Client: The surface to cover on the target, plasmid maintenance system killer protein, is a mostly helical patch with a short loop in the middle. It mixes charged side chains with a few greasy and aromatic ones. The binder is an antibody Fv, with a heavy chain (HC) and a light chain (LC), each numbered sequentially from its own first residue.

Target sequence: MKVILSDKLKKSIGEDYRHLNKKAGQYSRVFKRRINEIKSMANCGDYLRYGLGNPHLLDGDFEGHLGVNISSNYRLIVRLCTSDYSPESLAACDKVIIEGVVDYHGKRSWIIP

Starting binder: VH: DVQLQESGPSLVKPSQTLSLTCSVTGDSKSSGLWSWIRKFPGNRLEYMGYVYNYGDTNYNPSLKSRISITRDTSKNQYYLDLNSVTTEDTATYYCANIQYGYWGQGTLVTVSA VL: DIVLTQSPATLSVTPGNSVSLSCRASQSVSSYLHWYQQKSHESPRLLIKYTKVLLSGIPSRFSGSGSGTDFTLSINSVETEDFGMYFCQQDYNFNLTFGGGTKLEIK

Backbone model:
């Protein structure tokens, strides 16, 4: 599956993850691991079904995104490039955009970018 | 193109461990879920399990006490170990990437005294 | 286990005619139902994922439909290369299961 970093995320950590350790600290390895896991899936449907870190559809302000566990409180936010969330549309979706990492405890706040 | 090839013994004695290797060649895009599936005499297919990117596994509950699936990414190989076999384990064994629908040619393993 | 029952066991057809193959699940699998073809002396080939999504390179004469417990693989204007075994497979609950298959043969 094609994985693209959002413009904000690219500016924050670099396209080659040059600044990831400074921004992500102890969870930099899990961040990279989740990205590689997404890349290895054929489509969004397969990722939602078989992905590690409890990937799940989000609602509210993050409608159209997946949340994936980085830690107990931190979630990787992944934008789906699809028109709807039916199984067939998710199976046709082979491109996602990584928005960053959010602290989901209490009030949502961006950790990265 | 991705090619999968099973290798290992064609005859195993009861109570022994059946050990098979799946060798993968071609495009690295196939590095997601790697599974073993077997076909019994009479054309019944049975999912055995899969191994994911970093060694995480999912096993058919009927086999989970006897099965081990592992990966060597440096060799691009996946392994099946099935312990304590009986004549009911006689089948054609396939390695497959279930995400992309790539299957090996299959190898017949006979369990006989 | 979710049991997938395919019918008929054997389907005889003259090339050029259309056919429908049935797969019924013992409980709902939503749309997590996939179709494979296996010709003699060949490996299984994935045709359709998620009920109706054709894989790249699969001829448009193949189509899938259904939901929940009742699923159909349709072949419009069967060609001689289409003869062989067809299996449905589900992955709704991670305990993946296969149907018993339908043999498509020349009439």

Which residues matter at the outset?

Consultant: On the target, helical R33, N36, E37, S40, D46, R49, Y50, P87, E88 and A91, plus M41, A42, N43 and L52 in loops. HC covers the stretch from R33 to L52, mainly through its second CDR loop, while HC L33, Q99 and Y100 sit around target M41, A42 and Y50. LC covers D46, R49, Y50 and the P87 to A91 helix. All structures here are modelled, and whether an edit helps or hurts binding is a computed prediction that no experiment has confirmed.

Client: The first round pairs LC Y32W in CDR-L1 with LC V53W in CDR-L2. Y32 packs against target R49, and V53 against target E88. What do two tryptophans do?

Consultant: The pair is predicted to be deleterious, so the current lead stays the starting design. W32 reaches target G45, R49 and P87, but W53 only grazes E88 and A91, and the salt bridge from LC K49 to target D46 disappears. The likely reason is bulk: the larger rings add contact in one place and disturb it in another.

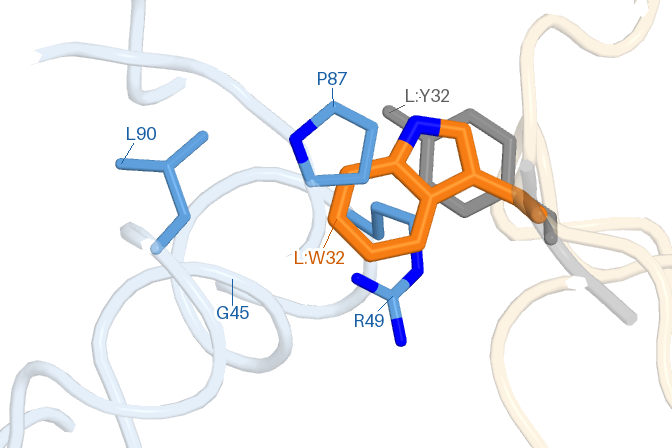
Close-up of LC Y32W near target G45, R49, P87 and L90, with the old side chain gray, the new one orange and the target's residues blue. Only one of the repeated predictions is pictured each time, with dashes for its possible hydrogen bonds; the text goes by what most predictions agree on, which may be fewer bonds.

Client: Next, HC G32R in CDR-H1 with HC D56A in CDR-H2. G32 lies lightly against target S40, and D56 packs on target L52.

Consultant: This round is predicted to destabilize the complex strongly, and neither edit is kept. The model no longer places the binder dependably, so new contacts can't be read. One plausible cause is that arginine forces a long, charged side chain into a spot where glycine has none, but the share owed to D56A is unknown.

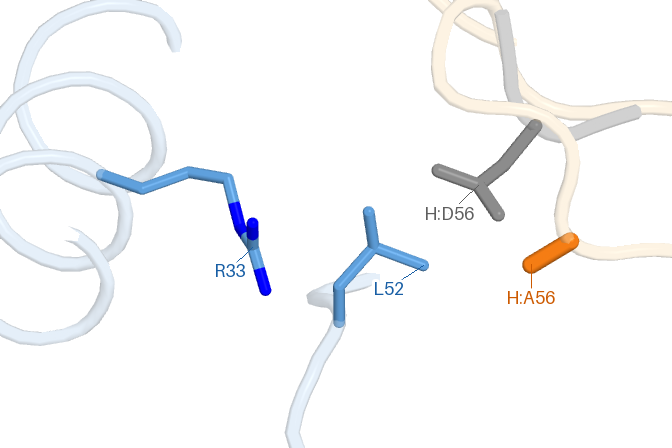
Close-up of HC D56A beside target R33 and L52.

Client: Then LC Y32F, again in CDR-L1, with LC Y50W in CDR-L2. Y32 still packs on target R49. Y50 hydrogen-bonds to target D46, both its side chain and its backbone, and packs on A91.

Consultant: Predicted to be highly deleterious; the current lead is unchanged. Again there is no reliable placement to inspect. Both edits remove a tyrosine hydroxyl, and at LC 50 that probably costs polar contact with D46.

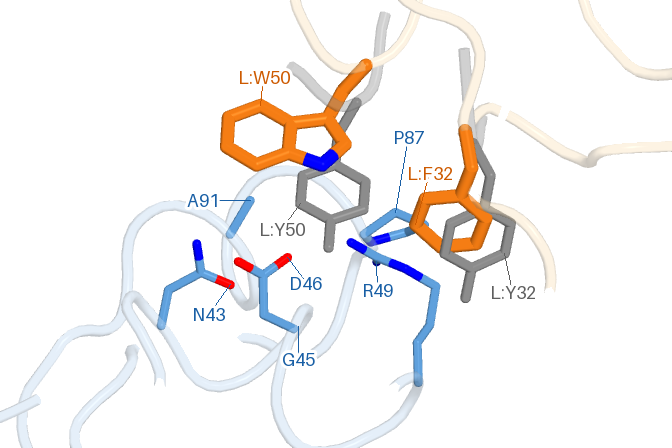
Close-up of LC Y50W and LC Y32F, with target N43, G45, D46, R49, P87 and A91.

Client: What about HC K29H in CDR-H1 and LC L54R in CDR-L2? Neither old residue has a steady contact with the target.

Consultant: Together they are predicted to be beneficial, and both join the current lead. H29 and R54 don't settle against the target either, so the contacts leave the gain unexplained.

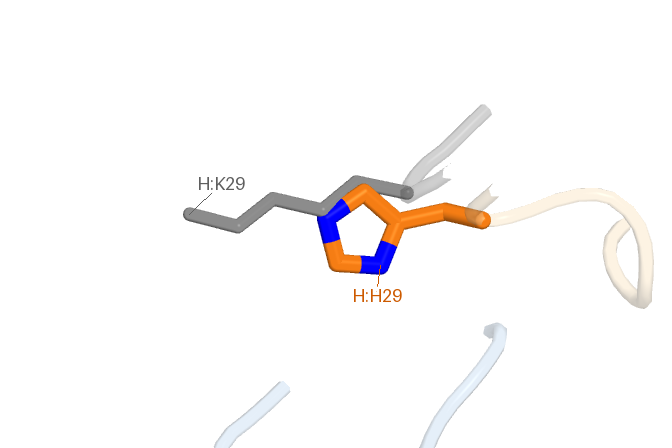
Close-up of HC K29H, with no target residue close enough to be drawn.

Client: The following round takes HC Y52R in CDR-H2 and LC F94M in CDR-L3. Y52 packs on target E37, M41 and L52; F94 packs on target R49 and Y50.

Consultant: The prediction is deleterious, and the current lead keeps Y52 and F94. The R52 side chain hydrogen-bonds to the backbone of target Y50 and still packs on L52, but no longer on E37 or M41. M94 holds the same two neighbors as F94. Elsewhere, LC K52 loses its salt bridge with target E88. Lost packing around HC 52 is a reasonable suspect.

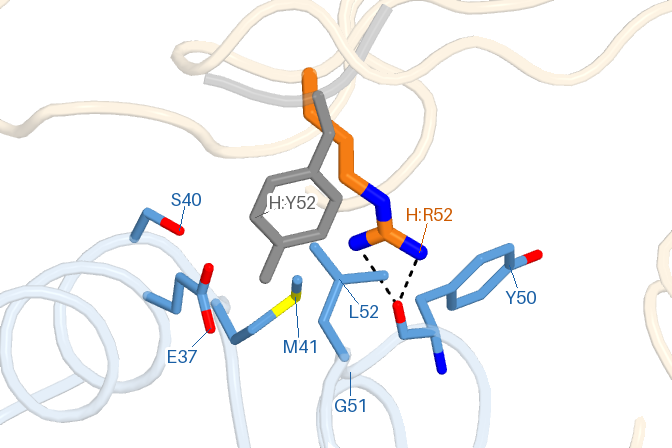
Close-up of HC Y52R near target E37, S40, M41, Y50, G51 and L52.

Client: Now HC S30N in CDR-H1 with HC Y54F in CDR-H2. S30 has no steady contact. Y54 packs on target R33 and E37 and hydrogen-bonds to N36.

Consultant: These edits are predicted to stabilize the complex, and both are carried forward. N30 only brushes target S40. F54 gives up the hydrogen bond but packs on R33, N36 and E37. Nearby, HC D56 forms a salt bridge with target R33, and the HC Q99 side chain hydrogen-bonds to the backbone of S40 and A42, while LC Y50 drops its bond to the D46 backbone. Perhaps the ring matters more at HC 54 than the hydroxyl, though S30N came along with it.

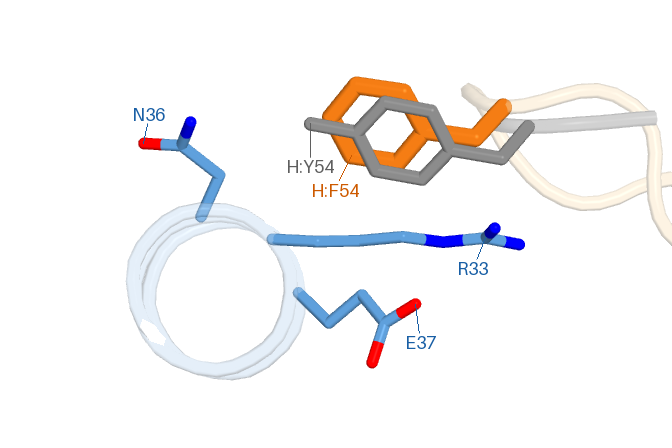
Close-up of HC Y54F against target R33, N36 and E37.

Client: HC N53I in CDR-H2 and LC F94H in CDR-L3 come next. In the current lead, N53 just touches target S40, and F94 packs on target R49.

Consultant: Both edits enter the current lead, since the pair is predicted to be beneficial. I53 packs on target N36 and S40. H94 packs on R49 and Y50, and its side chain hydrogen-bonds to the R49 backbone. LC Y50 also regains its bond to the D46 backbone, although HC D56 now sits close to the like charge of target E37. Fuller contact at both sites probably helps.

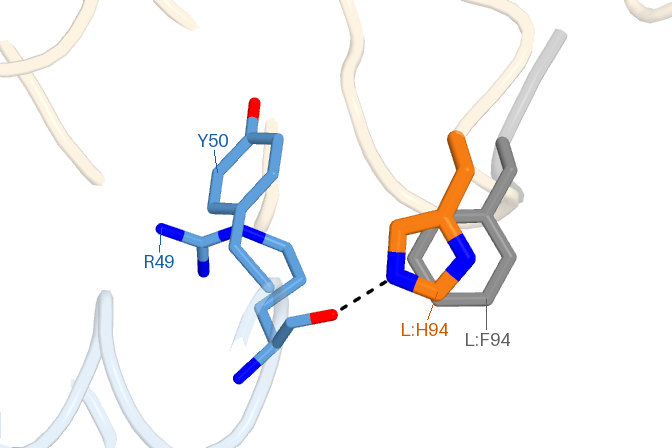
Close-up of LC F94H with target R49 and Y50.

Client: Consider LC Y50S in CDR-L2 with LC D91V in CDR-L3. Y50 hydrogen-bonds to the side chain and backbone of target D46 and packs on R49 and A91. D91 hydrogen-bonds to target Y50 and packs on it.

Consultant: A large destabilization is predicted, so the current lead stands. S50 merely grazes target P87, and V91 has only faint contact with R49 and Y50. HC Q99 also loses its bond to the S40 backbone, and LC H94 its packing on R49. Serine keeps a hydroxyl but is likely too short to replace tyrosine, while valine can't hydrogen-bond through its side chain.

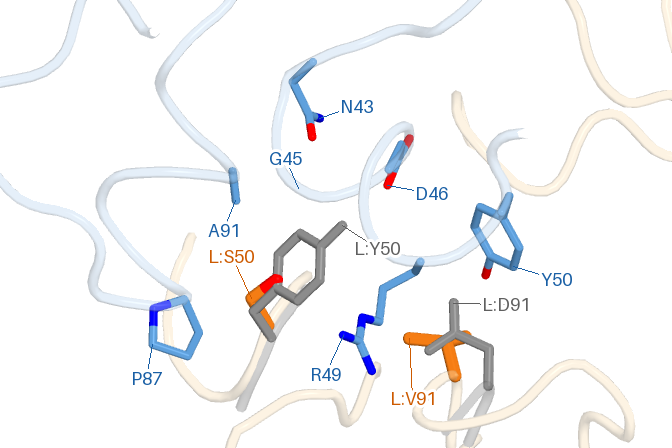
Close-up of LC Y50S and LC D91V with target N43, G45, D46, R49, Y50, P87 and A91.

Client: Two neighbors in CDR-H1 change next: HC G32P and HC L33E. The G32 backbone hydrogen-bonds to the backbone of target S40, and L33 packs on target M41 and Y50.

Consultant: Strongly deleterious, by prediction, and neither edit is retained. The binder has no trustworthy placement here. Glutamate would put a charge where a greasy side chain packs, and proline stiffens the backbone; either could be to blame.

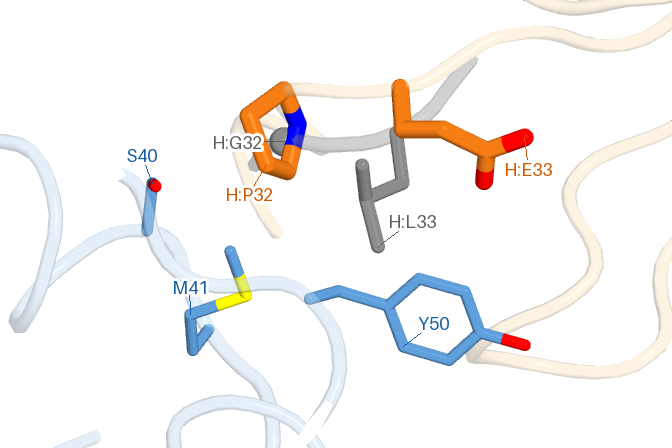
Close-up of HC G32P and HC L33E near target S40, M41 and Y50.

Client: HC S31Y in CDR-H1 is paired with HC Y50W in CDR-H2. S31 skims target S40, and HC Y50 packs on target Y50.

Consultant: The current lead is unchanged, because the pair is predicted to destabilize the complex by a wide margin. Y31 still only skims S40. W50 almost loses target Y50, and HC Y52 and I98 stop packing on that same residue. Tryptophan may be too bulky at HC 50.

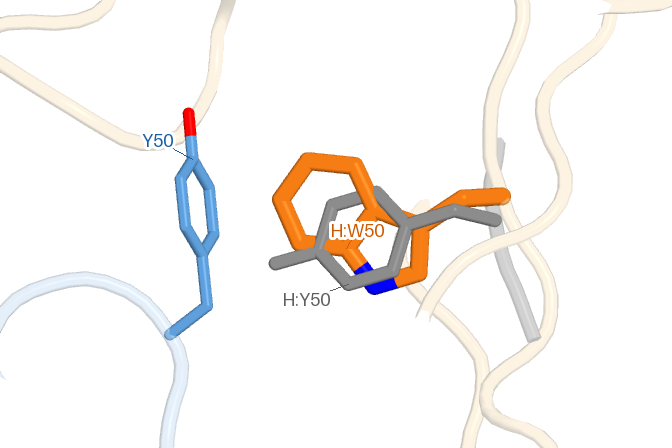
Close-up of HC Y50W facing target Y50.

Client: How about HC L33W in CDR-H1 with HC F54D in CDR-H2? L33 packs on target M41 and Y50, F54 on target R33, N36 and E37.

Consultant: Predicted to be severely deleterious, and not adopted. No dependable placement results. Aspartate loses the aromatic ring and brings a negative charge near target E37, which probably hurts, but the larger W33 could matter as much.

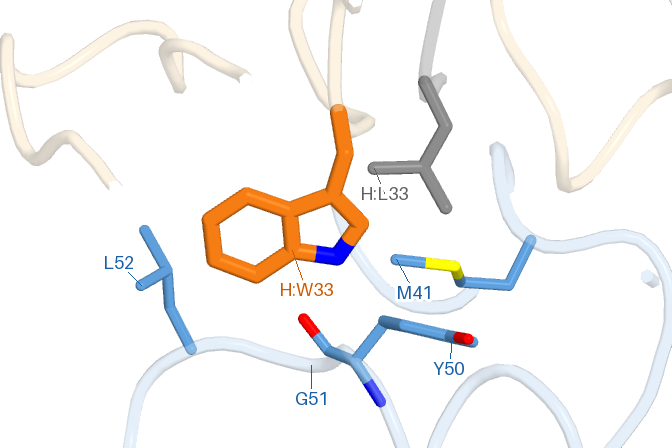
Close-up of HC L33W with target M41, Y50, G51 and L52.

Client: HC Y52W in CDR-H2 joins HC Q99I in CDR-H3. Y52 packs on target M41, Y50 and L52, and its side chain hydrogen-bonds to the Y50 backbone. Q99 packs on M41, A42 and D46, and its side chain bonds to the backbone of S40 and A42.

Consultant: The prediction is deleterious, so Y52 and Q99 remain. W52 packs on target E37, M41, G51 and L52, and I99 packs on M41, A42, D46 and Y50. Packing is ample, which points to the lost hydrogen bonds as the likelier cost: isoleucine's side chain can form none.

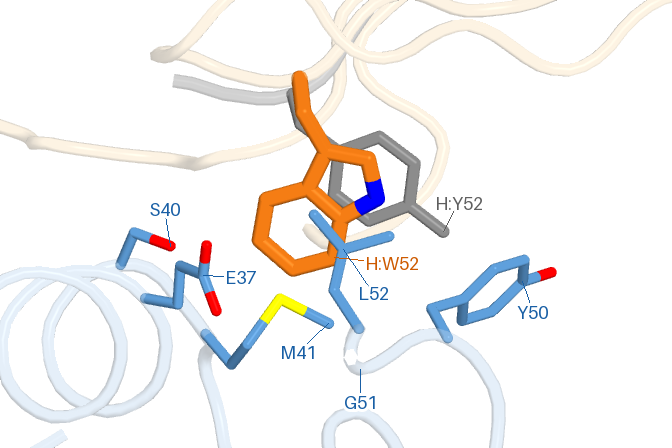
Close-up of HC Y52W near target E37, S40, M41, Y50, G51 and L52.

Client: The same CDR-H2 position changes again, HC Y52L, this time with LC S31V in CDR-L1. Y52 has the contacts just described, and S31 packs on target P87.

Consultant: This pair is predicted to be beneficial, and both edits are carried forward. L52 packs only on target L52, while V31 covers P87 and E88. The HC Q99 side chain now hydrogen-bonds to D46, and LC Y50 bonds to N43. Against that, HC L33 loses M41, HC I53 loses N36, HC I98 loses Y50, and LC D91 comes near the like charge of D46. Greasy valine probably suits P87, but the contact changes are mixed and don't settle which edit helps.

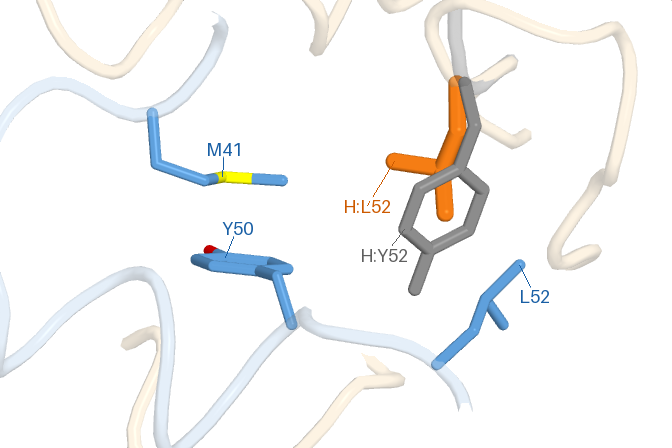
Close-up of HC Y52L with target M41, Y50 and L52.

Client: Two CDR-H2 neighbors follow: HC I53G and HC F54H. I53 packs on target E37 and S40, F54 on R33, N36 and E37.

Consultant: Predicted to be deleterious; I53 and F54 stay. G53 just touches S40. H54 packs on N36, E37 and S40 and hydrogen-bonds to S40 through both backbone and side chain. The HC S31 side chain also bonds to the backbone of target M1 and K39. Yet HC Y50 and L52 lose their packing, and D56 its salt bridge with R33. The added hydrogen bonds apparently don't repay those losses.

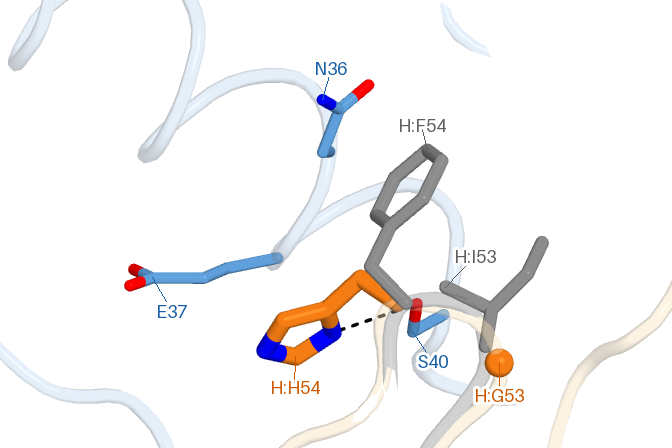
Close-up of HC F54H and HC I53G near target N36, E37 and S40, with the old binder laid onto the new pose.

Client: HC Y50F and HC L52A, both in CDR-H2, are the next pair. HC Y50 packs on target Y50, and HC L52 on target L52.

Consultant: The complex is predicted to be destabilized, and the current lead holds. F50 still packs on target Y50, but A52 has no steady contact. HC L33 picks up M41, and the LC H94 side chain bonds to the R49 backbone. Alanine is probably too small to cover target L52, though the lost hydroxyl at HC 50 may contribute.

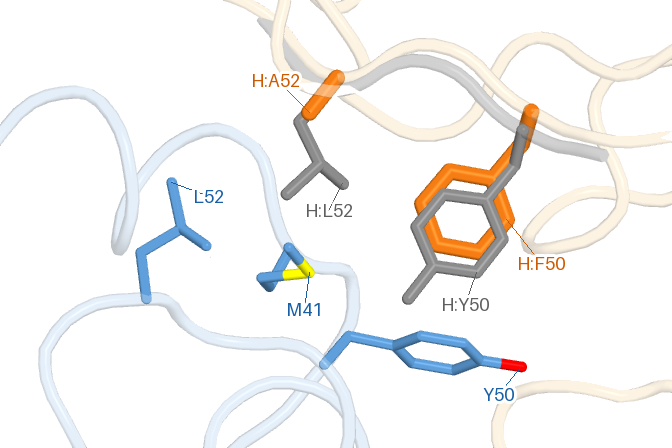
Close-up of HC Y50F and HC L52A with target M41, Y50 and L52.

Client: Then HC L33I in CDR-H1 with HC F54W in CDR-H2. L33 packs on target Y50, F54 on target R33, N36 and E37.

Consultant: Highly deleterious, according to the prediction, so both are left out. I33 packs on M41 and Y50, W54 keeps all three of F54's neighbors, and HC Q99 gains M41. The only listed loss is HC I53's packing on E37. These contacts don't account for so large a drop.

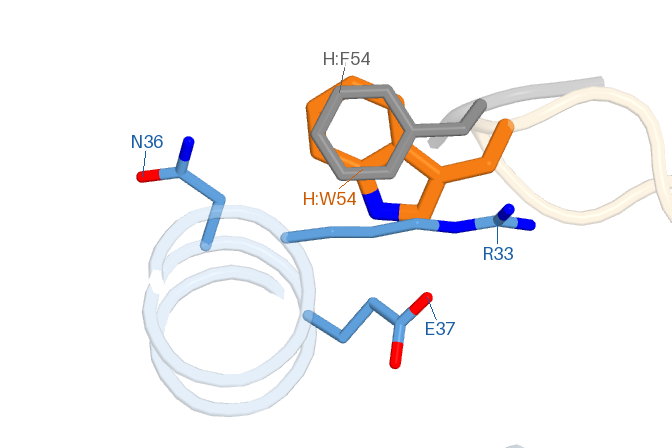
Close-up of HC F54W against target R33, N36 and E37.

Client: HC Y100T in CDR-H3 comes with LC D91V in CDR-L3. Y100 packs on target A42. D91 has a salt bridge with R49, hydrogen bonds to R49 through its backbone and to Y50 through its side chain, and packing on Y50, despite the like charge of D46 nearby.

Consultant: The pair is predicted to be strongly destabilizing, and the current lead keeps both old residues. The placement is too uncertain to show new contacts. Valine can't form the salt bridge with R49, a likely cost, but threonine also removes an aromatic ring at HC 100.

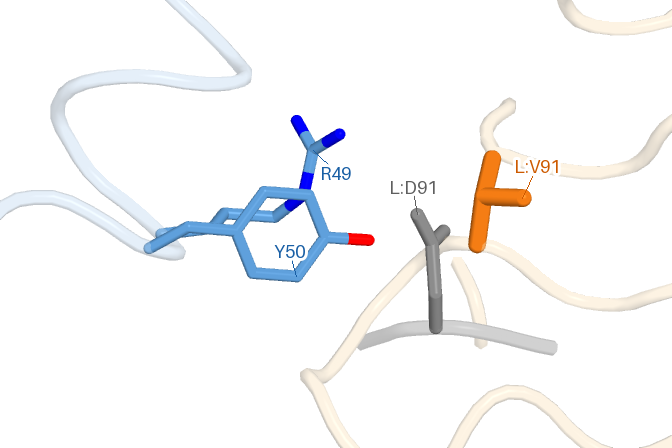
Close-up of LC D91V near target R49 and Y50.

Client: LC L55Q in CDR-L2 and LC H94K in CDR-L3? L55 has no steady contact, and H94 lightly touches target R49 and Y50.

Consultant: Predicted to be neutral, so the current lead stays as it is. Q55 remains clear of the target, and K94 packs on Y50. With so little contact at stake beforehand, a small effect is unsurprising.

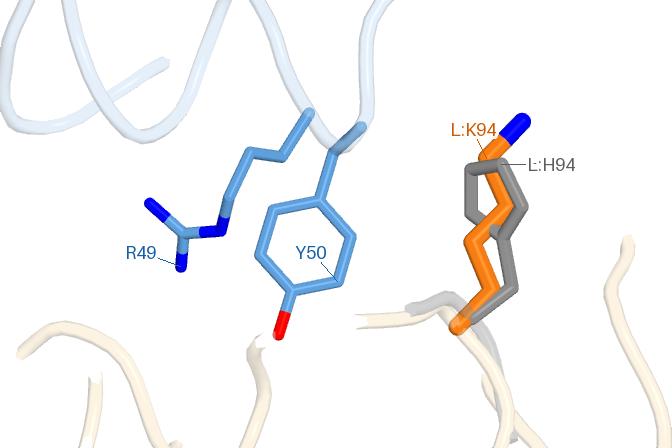
Close-up of LC H94K with target R49 and Y50.

Client: Which design comes out on top overall?

Consultant: The one reached with HC Y52L and LC S31V. It also carries HC K29H, S30N, N53I and Y54F, and LC L54R and F94H. Its predicted advantage over the start is large.

Overall best binder: VH: DVQLQESGPSLVKPSQTLSLTCSVTGDSHNSGLWSWIRKFPGNRLEYMGYVLIFGDTNYNPSLKSRISITRDTSKNQYYLDLNSVTTEDTATYYCANIQYGYWGQGTLVTVSA VL: DIVLTQSPATLSVTPGNSVSLSCRASQSVSVYLHWYQQKSHESPRLLIKYTKVRLSGIPSRFSGSGSGTDFTLSINSVETEDFGMYFCQQDYNHNLTFGGGTKLEIK

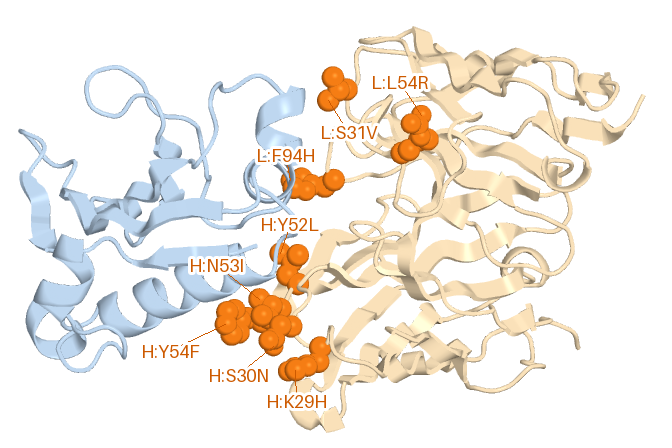
The whole final complex, with the target pale blue, the binder pale orange and the side chains that differ from the start as orange spheres.

Client: What does this target want from a binder?

Consultant: The predictions favor a snug, mostly greasy HC surface flanked by well-placed polar groups. At HC 54, phenylalanine against target R33, N36 and E37 is favored; aspartate, histidine and tryptophan all appear in losing pairs. HC 53 favors isoleucine over asparagine or glycine, and HC 52 favors leucine, with alanine apparently too small and arginine or tryptophan in losing pairs. Keep leucine at HC 33 and tyrosine at HC 50, both packing on target Y50, and glycine at HC 32, whose backbone bonds to S40.

For polar contacts, keep HC D56 for R33, HC Q99 for D46, and LC D91 for R49 and Y50. LC 50 seems to need tyrosine's reach as well as its hydroxyl, to meet N43 and D46. Tyrosine is also the safer choice at LC 32 over R49 and at HC 100 over A42, while valine at LC 31 suits P87 and E88. LC 94 is more forgiving: histidine and lysine come out alike.

Avoid bulky swaps in the packed center, charges facing greasy residues, and trading LC D91 for valine, which features in two large predicted losses. Since every round changes two residues at once, each of these single-position preferences remains an inference.